Scientist: The target is a bacterial DUF427 domain-containing protein.

Target sequence: MAHPEIKEPSAGHPITIEPTKGRVQVRVNGELVADTTAALGLREATLPAVQYIPIADVIQDRLTRTDTSTYCPFKGNASYYSVTTSAGDTVDDVIWTYEQPYPAVEKIAGHVAFYPDKADISVSDQ

Starting minibinder: SLEEKLKEKFAKYRYGEALFKRFQKIKNNIEYLEDFIDFLKSDPYYENLDEPIEVAEEILKEMQ

The two are predicted to dock like this:
Amino acid sequence: MAHPEIKEPSAGHPITIEPTKGRVQVRVNGELVADTTAALGLREATLPAVQYIPIADVIQDRLTRTDTSTYCPFKGNASYYSVTTSAGDTVDDVIWTYEQPYPAVEKIAGHVAFYPDKADISVSDQ
Amino acid sequence: SLEEKLKEKFAKYRYGEALFKRFQKIKNNIEYLEDFIDFLKSDPYYENLDEPIEVAEEILKEMQ
């Protein structure tokens, strides 16, 4: 059985995690499903920050954990959630999370991220 | 060239310009290019990048 490759952030793939200044709101099909002032911005190299939102700031009764799983050698195994809106529409696997992130990114434990092609993510100064 | 092809493939994606600029910074280091390709294959944020990944793998193969 092959072990998963584990990689540490380095000059070739730097990772930083910093608190997001401002308010992060996420809408799925127009419905507000997350609202926080405690998001973390995760940057890989020179790429744009990905917002990681405390799961407690997401509407819990609309989430369904799915069987989808992916693996990142820098961050670990990602689990996924679908969101069902109050209108009954389900957006599949719109959320990923690292339930047991690798030590280099341990700060994102307890946080979730949304796909920008499936959700509307806004960051405002509030 | 393969690099021009890669640029065109990235251009179809959200943040494709940023991804290509990152490639340009690391393209001459085989280990860094391998890490970049692994990141593109595995990071959930950058899904559906099969075409640019295929071109990047071809570039890596030519370096080896």
């Amino acid at each position: 059985m092959a072990h998963p490759e584990i990689k540490e952030p380095s000059a070739g793939h730097p990772i930083t995690i910093e608190p997001t200044k401002g308010r992060v709101q996420v809408r799925v099909n127009g419905e507000l499903v997350a609202d926080t002032t405690a998001a973390l911005g995760l940057r890989e190299a020179t790429l744009p920050a990905v917002q990681y939102i405390p799961i407690a700031d997401v509407i819990q009764d609309r989430l369904t954990r799915t069987d989808t799983s992916t693996y990142c050698p820098f961050k670990g195994n990602a689990s996924y959630y679908s969101v069902t809106t109050s209108a009954g529409d389900t957006v599949d696997d719109v959320i990923w999370t690292y339930e047991q992130p690798y030590p280099a990114v341990e700060k994102i434990a307890g946080h979730v991220a949304f796909y920008p092609d499936k959700a509307d993510i806004s960051v405002s100064d509030q | 060239s393969l690099e021009e092809k890669l640029k065109e493939k990235f251009a179809k994606y959200r943040y494709g310009e940023a991804l290509f600029k990152r490639f340009q910074k690391i393209k001459n280091n085989i280990e860094y290019l391998e890490d970049f390709i692994d990141f593109l294959k595995s990071d959930p944020y950058y899904e559906n990048l099969d075409e640019p990944i295929e071109v990047a793998e071809e570039i890596l193969k030519e370096m080896q």

All structures and binding changes here are computed predictions, not laboratory measurements. What does p.Ala18Leu do in the binder's second helix?

Colleague: Predicted binding is essentially unchanged. Binder Ala18 only grazes target Leu47 and Pro48, while the longer leucine rests against that proline. The added hydrophobic contact brings no evident benefit, and the starting design remains the incumbent.

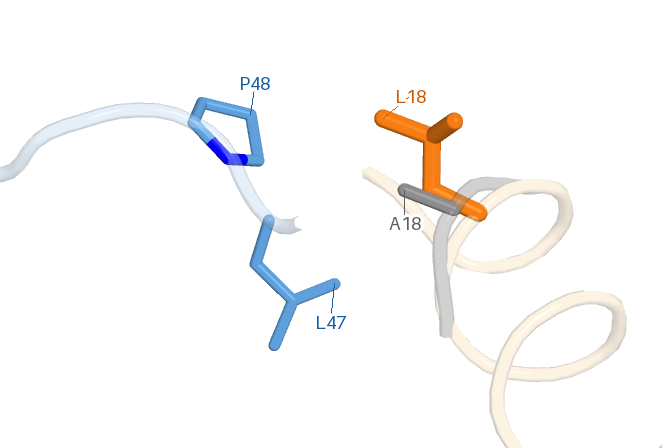
Binder p.Ala18Leu beside target Leu47 and Pro48, with the old side chain gray, the new one orange and target residues blue. Dashes in these pictures mark polar contacts in a single prediction; a bond that most other predictions lack is treated as absent in the text.

Scientist: What about p.Leu19Phe in the second helix with p.Tyr32Arg in the third?

Colleague: The pair is predicted to diminish binding and is dropped. In the incumbent, Leu19 lies against target Leu47, and Tyr32 covers target Ala11 and Gly12. The variant cannot be placed reliably. Phenylalanine might crowd the leucine contact, or charged arginine might suit that small, uncharged patch poorly, but their effects cannot be separated.

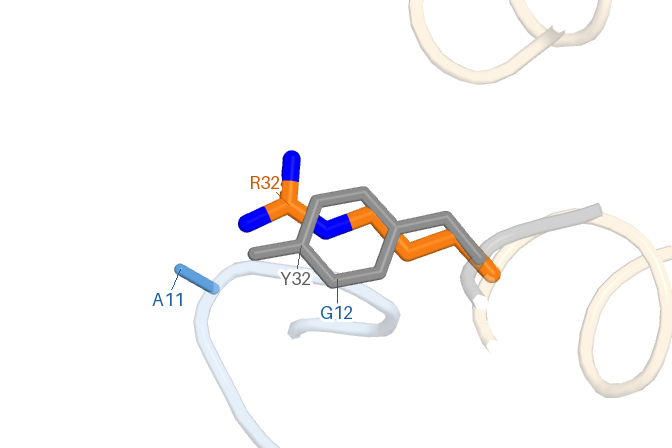
Binder p.Tyr32Arg with target Ala11 and Gly12.

Scientist: And p.Ser42Arg in the third helix, with p.Tyr45Val in the following loop?

Colleague: Predicted binding is reduced, so neither is kept. Binder Ser42 skims target Tyr71, Cys72 and Pro73, while binder Tyr45 nestles against target Val50, Trp96 and Pro116. The new contacts are uncertain. Arginine may be too bulky for its spot, or branched valine may fit the loop badly.

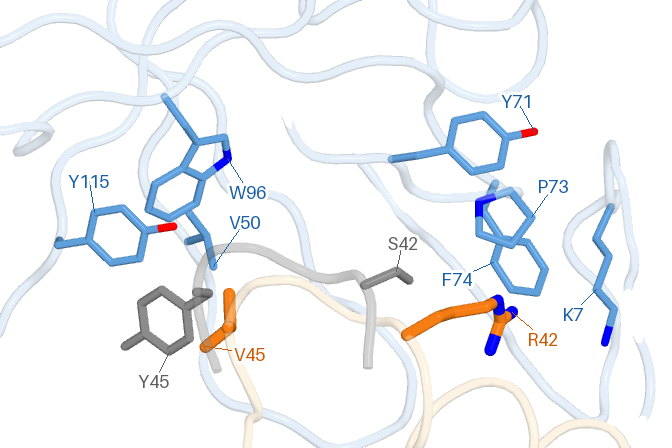
Binder p.Ser42Arg and p.Tyr45Val among target residues including Val50, Tyr71, Pro73 and Trp96.

Scientist: How does p.Pro44Glu fare in that loop?

Colleague: It leaves predicted binding about where it was. Binder Pro44 sets its ring against target Trp96 and Tyr115, and its backbone hydrogen-bonds to that tyrosine. Glutamate trades the rigid ring for a flexible, charged chain, but no dependable pose explains why this is tolerated. Proline stays.

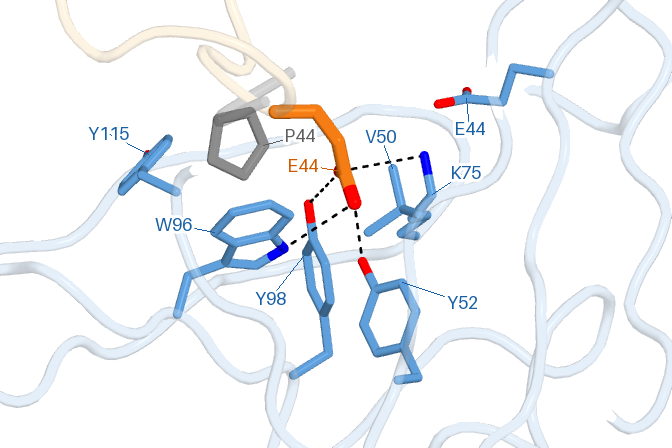
Binder p.Pro44Glu with target residues including Trp96, Tyr98 and Tyr115.

Scientist: What happens with p.Lys25Thr in the second helix?

Colleague: There is no appreciable change in predicted binding. Binder Lys25 just reaches target Thr46, and the shorter threonine has no consistent target contact. There seems to be little to lose, and the incumbent stands.

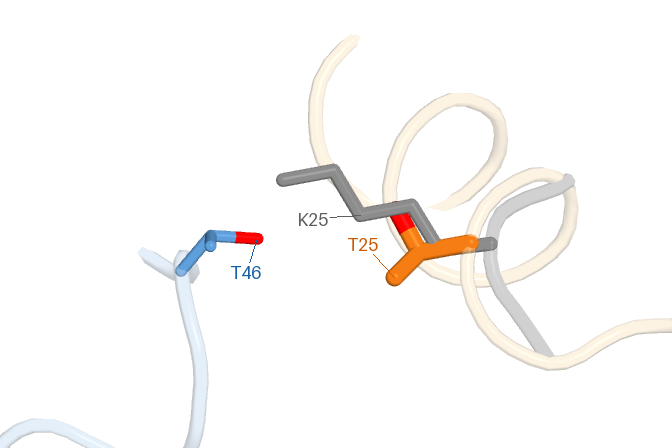
Binder p.Lys25Thr near target Thr46.

Scientist: And the loop substitution p.Tyr46Ile?

Colleague: Predicted binding holds about level, so tyrosine is retained. Binder Tyr46 presses against target Leu47, whereas isoleucine only brushes target Leu47 and Tyr115. Binder Glu47 gains a salt bridge to target Lys118, but binder Asp43 loses its bridge to target Lys75, and binder Tyr45 comes away from target Pro116. The gain may offset the losses.

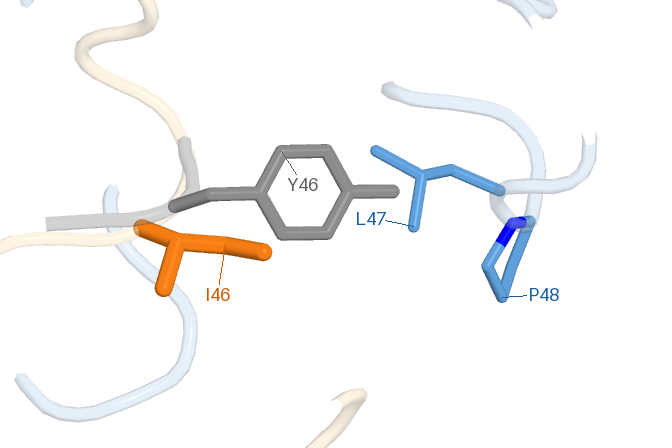
Binder p.Tyr46Ile beside target Leu47 and Pro48.

Scientist: What does p.Tyr32Ser do on its own?

Colleague: It is predicted to diminish binding and is discarded. The binder's tyrosine lies over target Ala11 and Gly12, whose small size lets a broad ring approach the backbone. Serine is probably too short to replace that surface, though the variant's placement is uncertain.

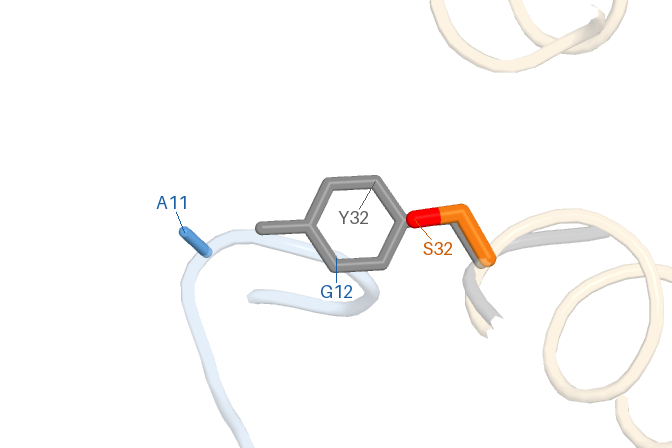
Binder p.Tyr32Ser, laid onto the earlier design's pose, with target Ala11 and Gly12.

Scientist: How about p.Phe39Leu, farther along the third helix?

Colleague: Predicted binding is much the same. Binder Phe39 sits among target His13, Glu44 and Leu47. Leucine might preserve enough hydrophobic bulk there without an aromatic ring, but its contacts cannot be assigned with confidence. The incumbent keeps phenylalanine.

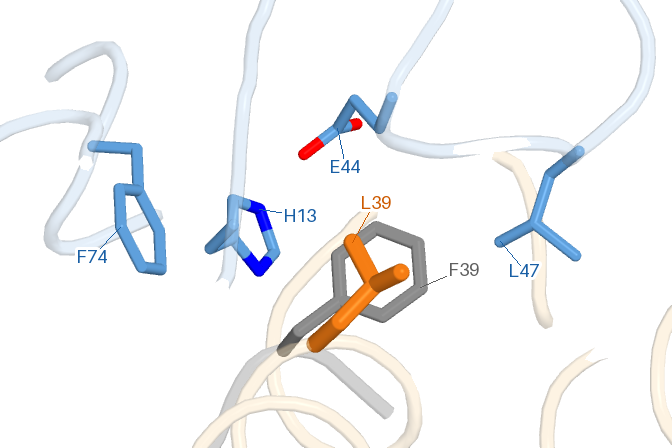
Binder p.Phe39Leu among target His13, Glu44, Leu47 and Phe74.

Scientist: What comes of combining p.Tyr45Asp and p.Tyr46Leu?

Colleague: Together they leave predicted binding roughly unchanged, and neither is carried forward. The binder's tyrosines cover hydrophobic surface: target Val50, Trp96 and Pro116 for position 45, and target Leu47 for position 46. Aspartate would seem a poor match for such a patch. With no trustworthy pose, the contacts do not explain this result.

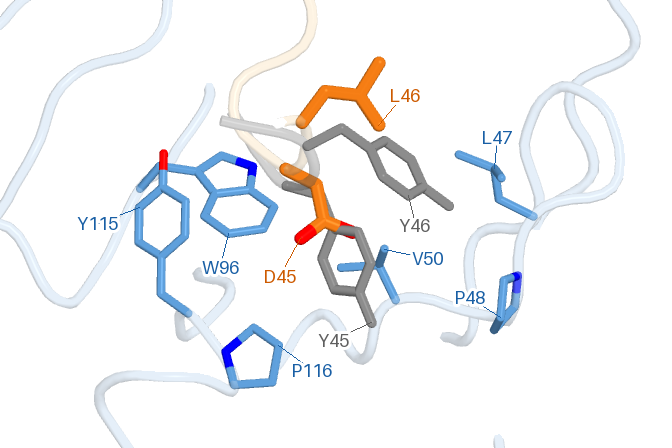
Binder p.Tyr45Asp and p.Tyr46Leu with target residues including Leu47, Val50, Trp96 and Pro116.

Scientist: And p.Ala18Lys with p.Asp35Trp, in the second and third helices?

Colleague: This variant has reduced predicted binding and is set aside. Binder Ala18 makes only glancing contact, but binder Asp35 forms a salt bridge with target Lys7 and leans on target Phe74. Tryptophan cannot supply that negative charge, a plausible cause, although the new geometry is unclear and the added lysine could contribute.

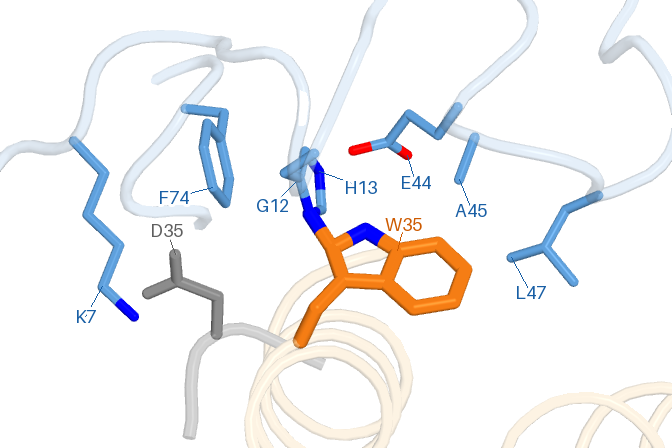
Binder p.Asp35Trp with target residues including Lys7, His13 and Phe74.

Scientist: What is the outcome for p.Tyr32Gln?

Colleague: Predicted binding is effectively unchanged, and tyrosine stays. Glutamine reaches farther than serine, so it may cover some of target Ala11 and Gly12 as the ring does. No reliable pose confirms this, but the position does not appear to require an aromatic residue.

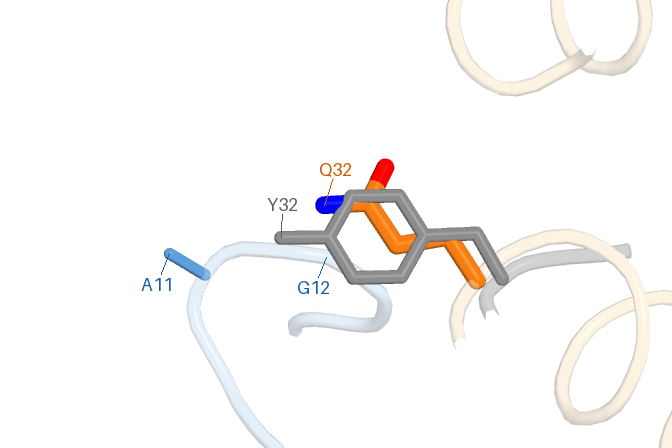
Binder p.Tyr32Gln next to target Ala11 and Gly12.

Scientist: How does p.Arg22Gln fare in the second helix?

Colleague: Predicted binding is greatly improved, and this variant becomes the incumbent. Binder Arg22 hydrogen-bonds to the backbone of target Gly12 and rests on target Ala45. Glutamine preserves those contacts and adds hydrogen bonds to the backbone and side chain of target Thr46. Its amide can both donate and accept hydrogen bonds, which probably helps it link these target loops. Elsewhere, binder Ile26 settles against target Gly12, while binder Pro44 loses its packing against target Tyr115.

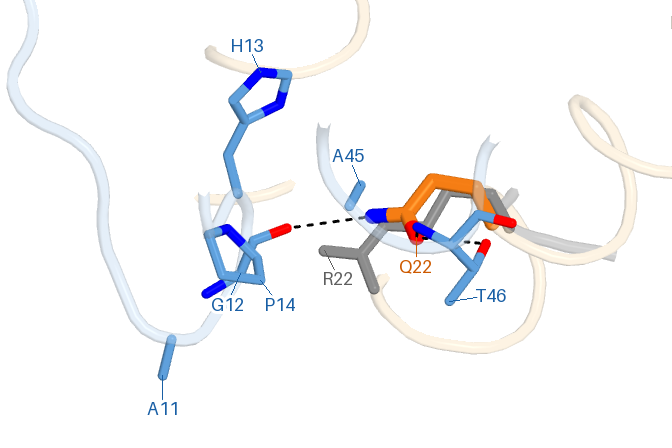
Binder p.Arg22Gln with target residues including Gly12, Ala45 and Thr46.

Scientist: On that incumbent, what does p.Asp35His do?

Colleague: It is predicted to diminish binding sharply, so aspartate stays. Binder Asp35 lies against target Lys7 and Phe74 and pairs with the lysine's charge. Histidine is bulkier and mostly neutral. Its placement is unresolved, but this lone substitution suggests that a small acidic side chain matters here.

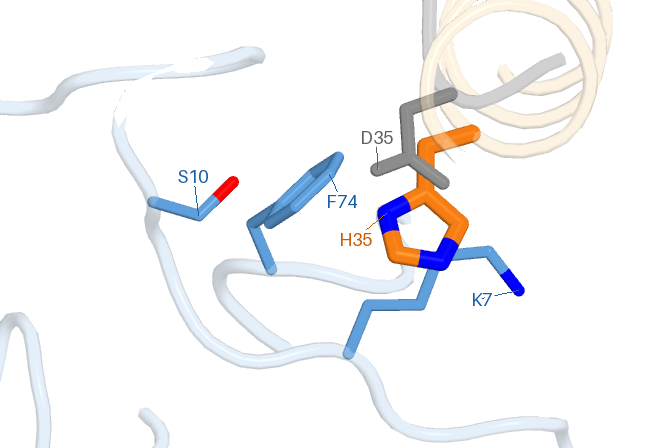
Binder p.Asp35His beside target Lys7, Ser10 and Phe74.

Scientist: What about p.Ala18Tyr together with p.Asp35Pro?

Colleague: Predicted binding is greatly reduced, and both are dropped. Where alanine hardly reaches the target, binder Tyr18 lies against target Leu47 and Pro48 and makes a backbone hydrogen bond to target Thr46. Binder Pro35, however, has no salt bridge and merely grazes target Lys7 and Phe74. Hydrogen bonds from binder Gln22 to the target Thr46 side chain and from binder Glu47 to target Tyr115 disappear, as does binder Pro44's contact with target Trp96, though Gln22 gains packing against the threonine. Lost charge and proline's tendency to disrupt helices are plausible causes, but the tyrosine may share responsibility.

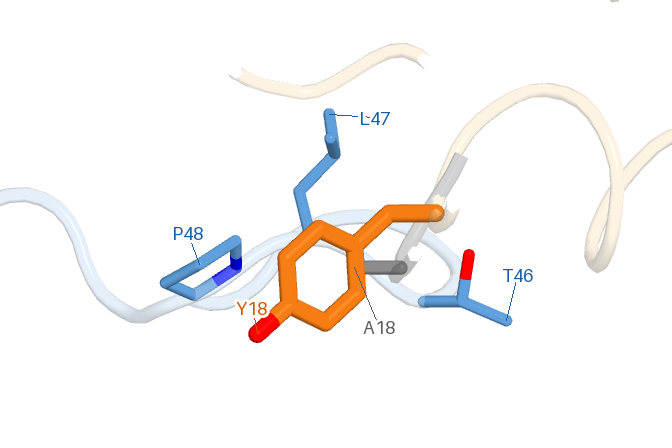
Binder p.Ala18Tyr with target Thr46, Leu47 and Pro48.

Scientist: And p.Gln22Arg with p.Tyr32Met?

Colleague: A large reduction in predicted binding follows, and the incumbent stands. The pose is uncertain, but restoring arginine presumably gives up glutamine's hydrogen bonds to target Thr46. That could account for the loss, so this says little about methionine in place of the ring over target Ala11 and Gly12.

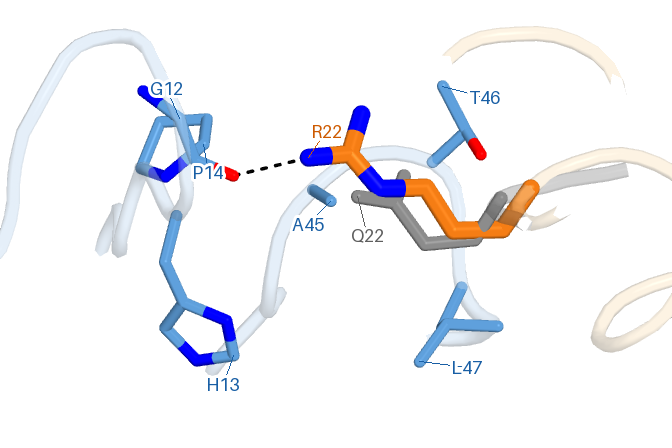
Binder p.Gln22Arg with target residues including Gly12, Ala45 and Thr46.

Scientist: What happens with p.Lys25Ile in the second helix and p.Tyr45Met in the loop?

Colleague: They are predicted to boost binding greatly, and both join the incumbent. Binder Lys25 by now rests against target Thr46, and isoleucine keeps that contact without the charge. Methionine meets target Val50, Trp96 and Pro116, just as tyrosine does, while binder Glu47 loses its hydrogen bond to target Tyr115. These contacts do not explain the gain. Isoleucine may suit the threonine's methyl group, or flexible methionine may fit the hydrophobic patch more closely, but neither can be credited alone.

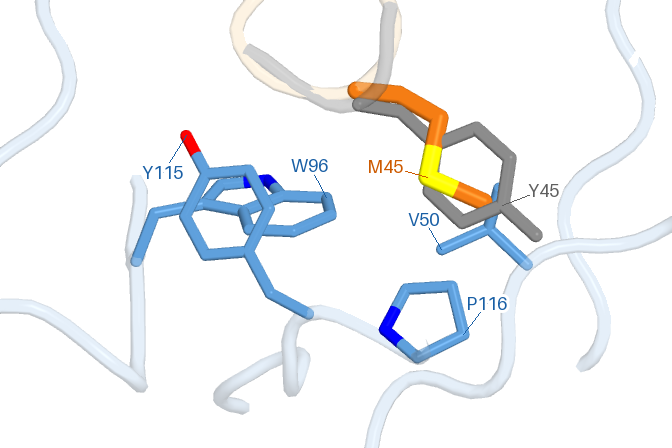
Binder p.Tyr45Met among target Val50, Trp96, Tyr115 and Pro116.

Scientist: How about p.Ser42Gly, at the end of the third helix?

Colleague: Predicted binding is improved, and glycine is kept. Binder Ser42 skims the target stretch from Thr70 to Pro73, and glycine only brushes Thr70 to Cys72. Meanwhile, binder Pro44 gains packing against target Tyr98, and binder Arg14 loses its packing against target Pro116. Glycine's backbone freedom may help the adjoining loop settle, making the benefit indirect.

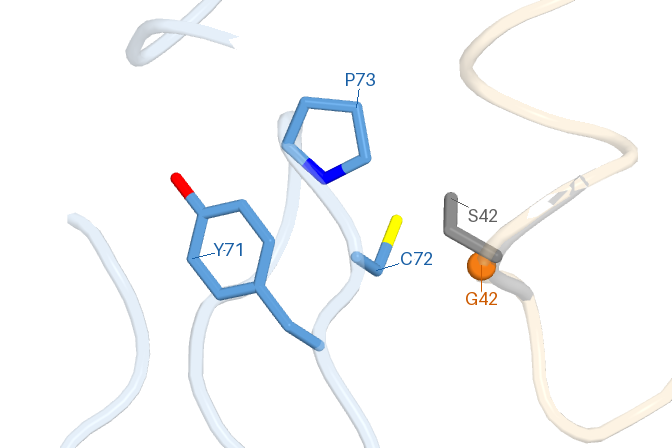
Binder p.Ser42Gly near target Tyr71, Cys72 and Pro73.

Scientist: Which design comes out best overall?

Colleague: The one carrying p.Arg22Gln, p.Lys25Ile, p.Ser42Gly and p.Tyr45Met. Its predicted binding is greatly improved over the start, and its interface is modelled with confidence.

Final sequence: SLEEKLKEKFAKYRYGEALFKQFQIIKNNIEYLEDFIDFLKGDPMYENLDEPIEVAEEILKEMQ

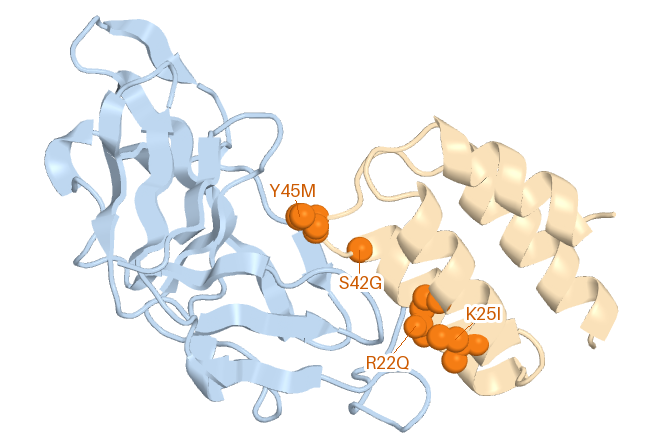
The final complex, with the target pale blue, the binder pale orange and side chains that differ from the start as orange spheres.

Scientist: So what does this target want from a binder?

Colleague: The predictions most clearly favor glutamine at binder position 22, linking target Gly12 and Thr46, and aspartate at 35, facing target Lys7. Binder Asp38 and Asp43 add salt bridges to target Lys7 and Lys75, respectively, though neither is tested by substitution.

Around these polar contacts, they favor nonpolar packing. Binder Ile25 and Met45 are favored as a pair, the former against target Thr46 and the latter against target Val50, Trp96 and Pro116. Binder Leu19, Phe39 and Tyr46 surround target Leu47, with aliphatic replacements tolerated at 39 and 46. Binder position 32 accepts tyrosine or glutamine, and glycine is preferred at 42, just before the loop that meets the target's aromatic residues.

The predictions argue against arginine at binder position 22, serine at 32 and giving up the aspartate at 35. Extra bulk at 18 adds contact but shows no predicted benefit.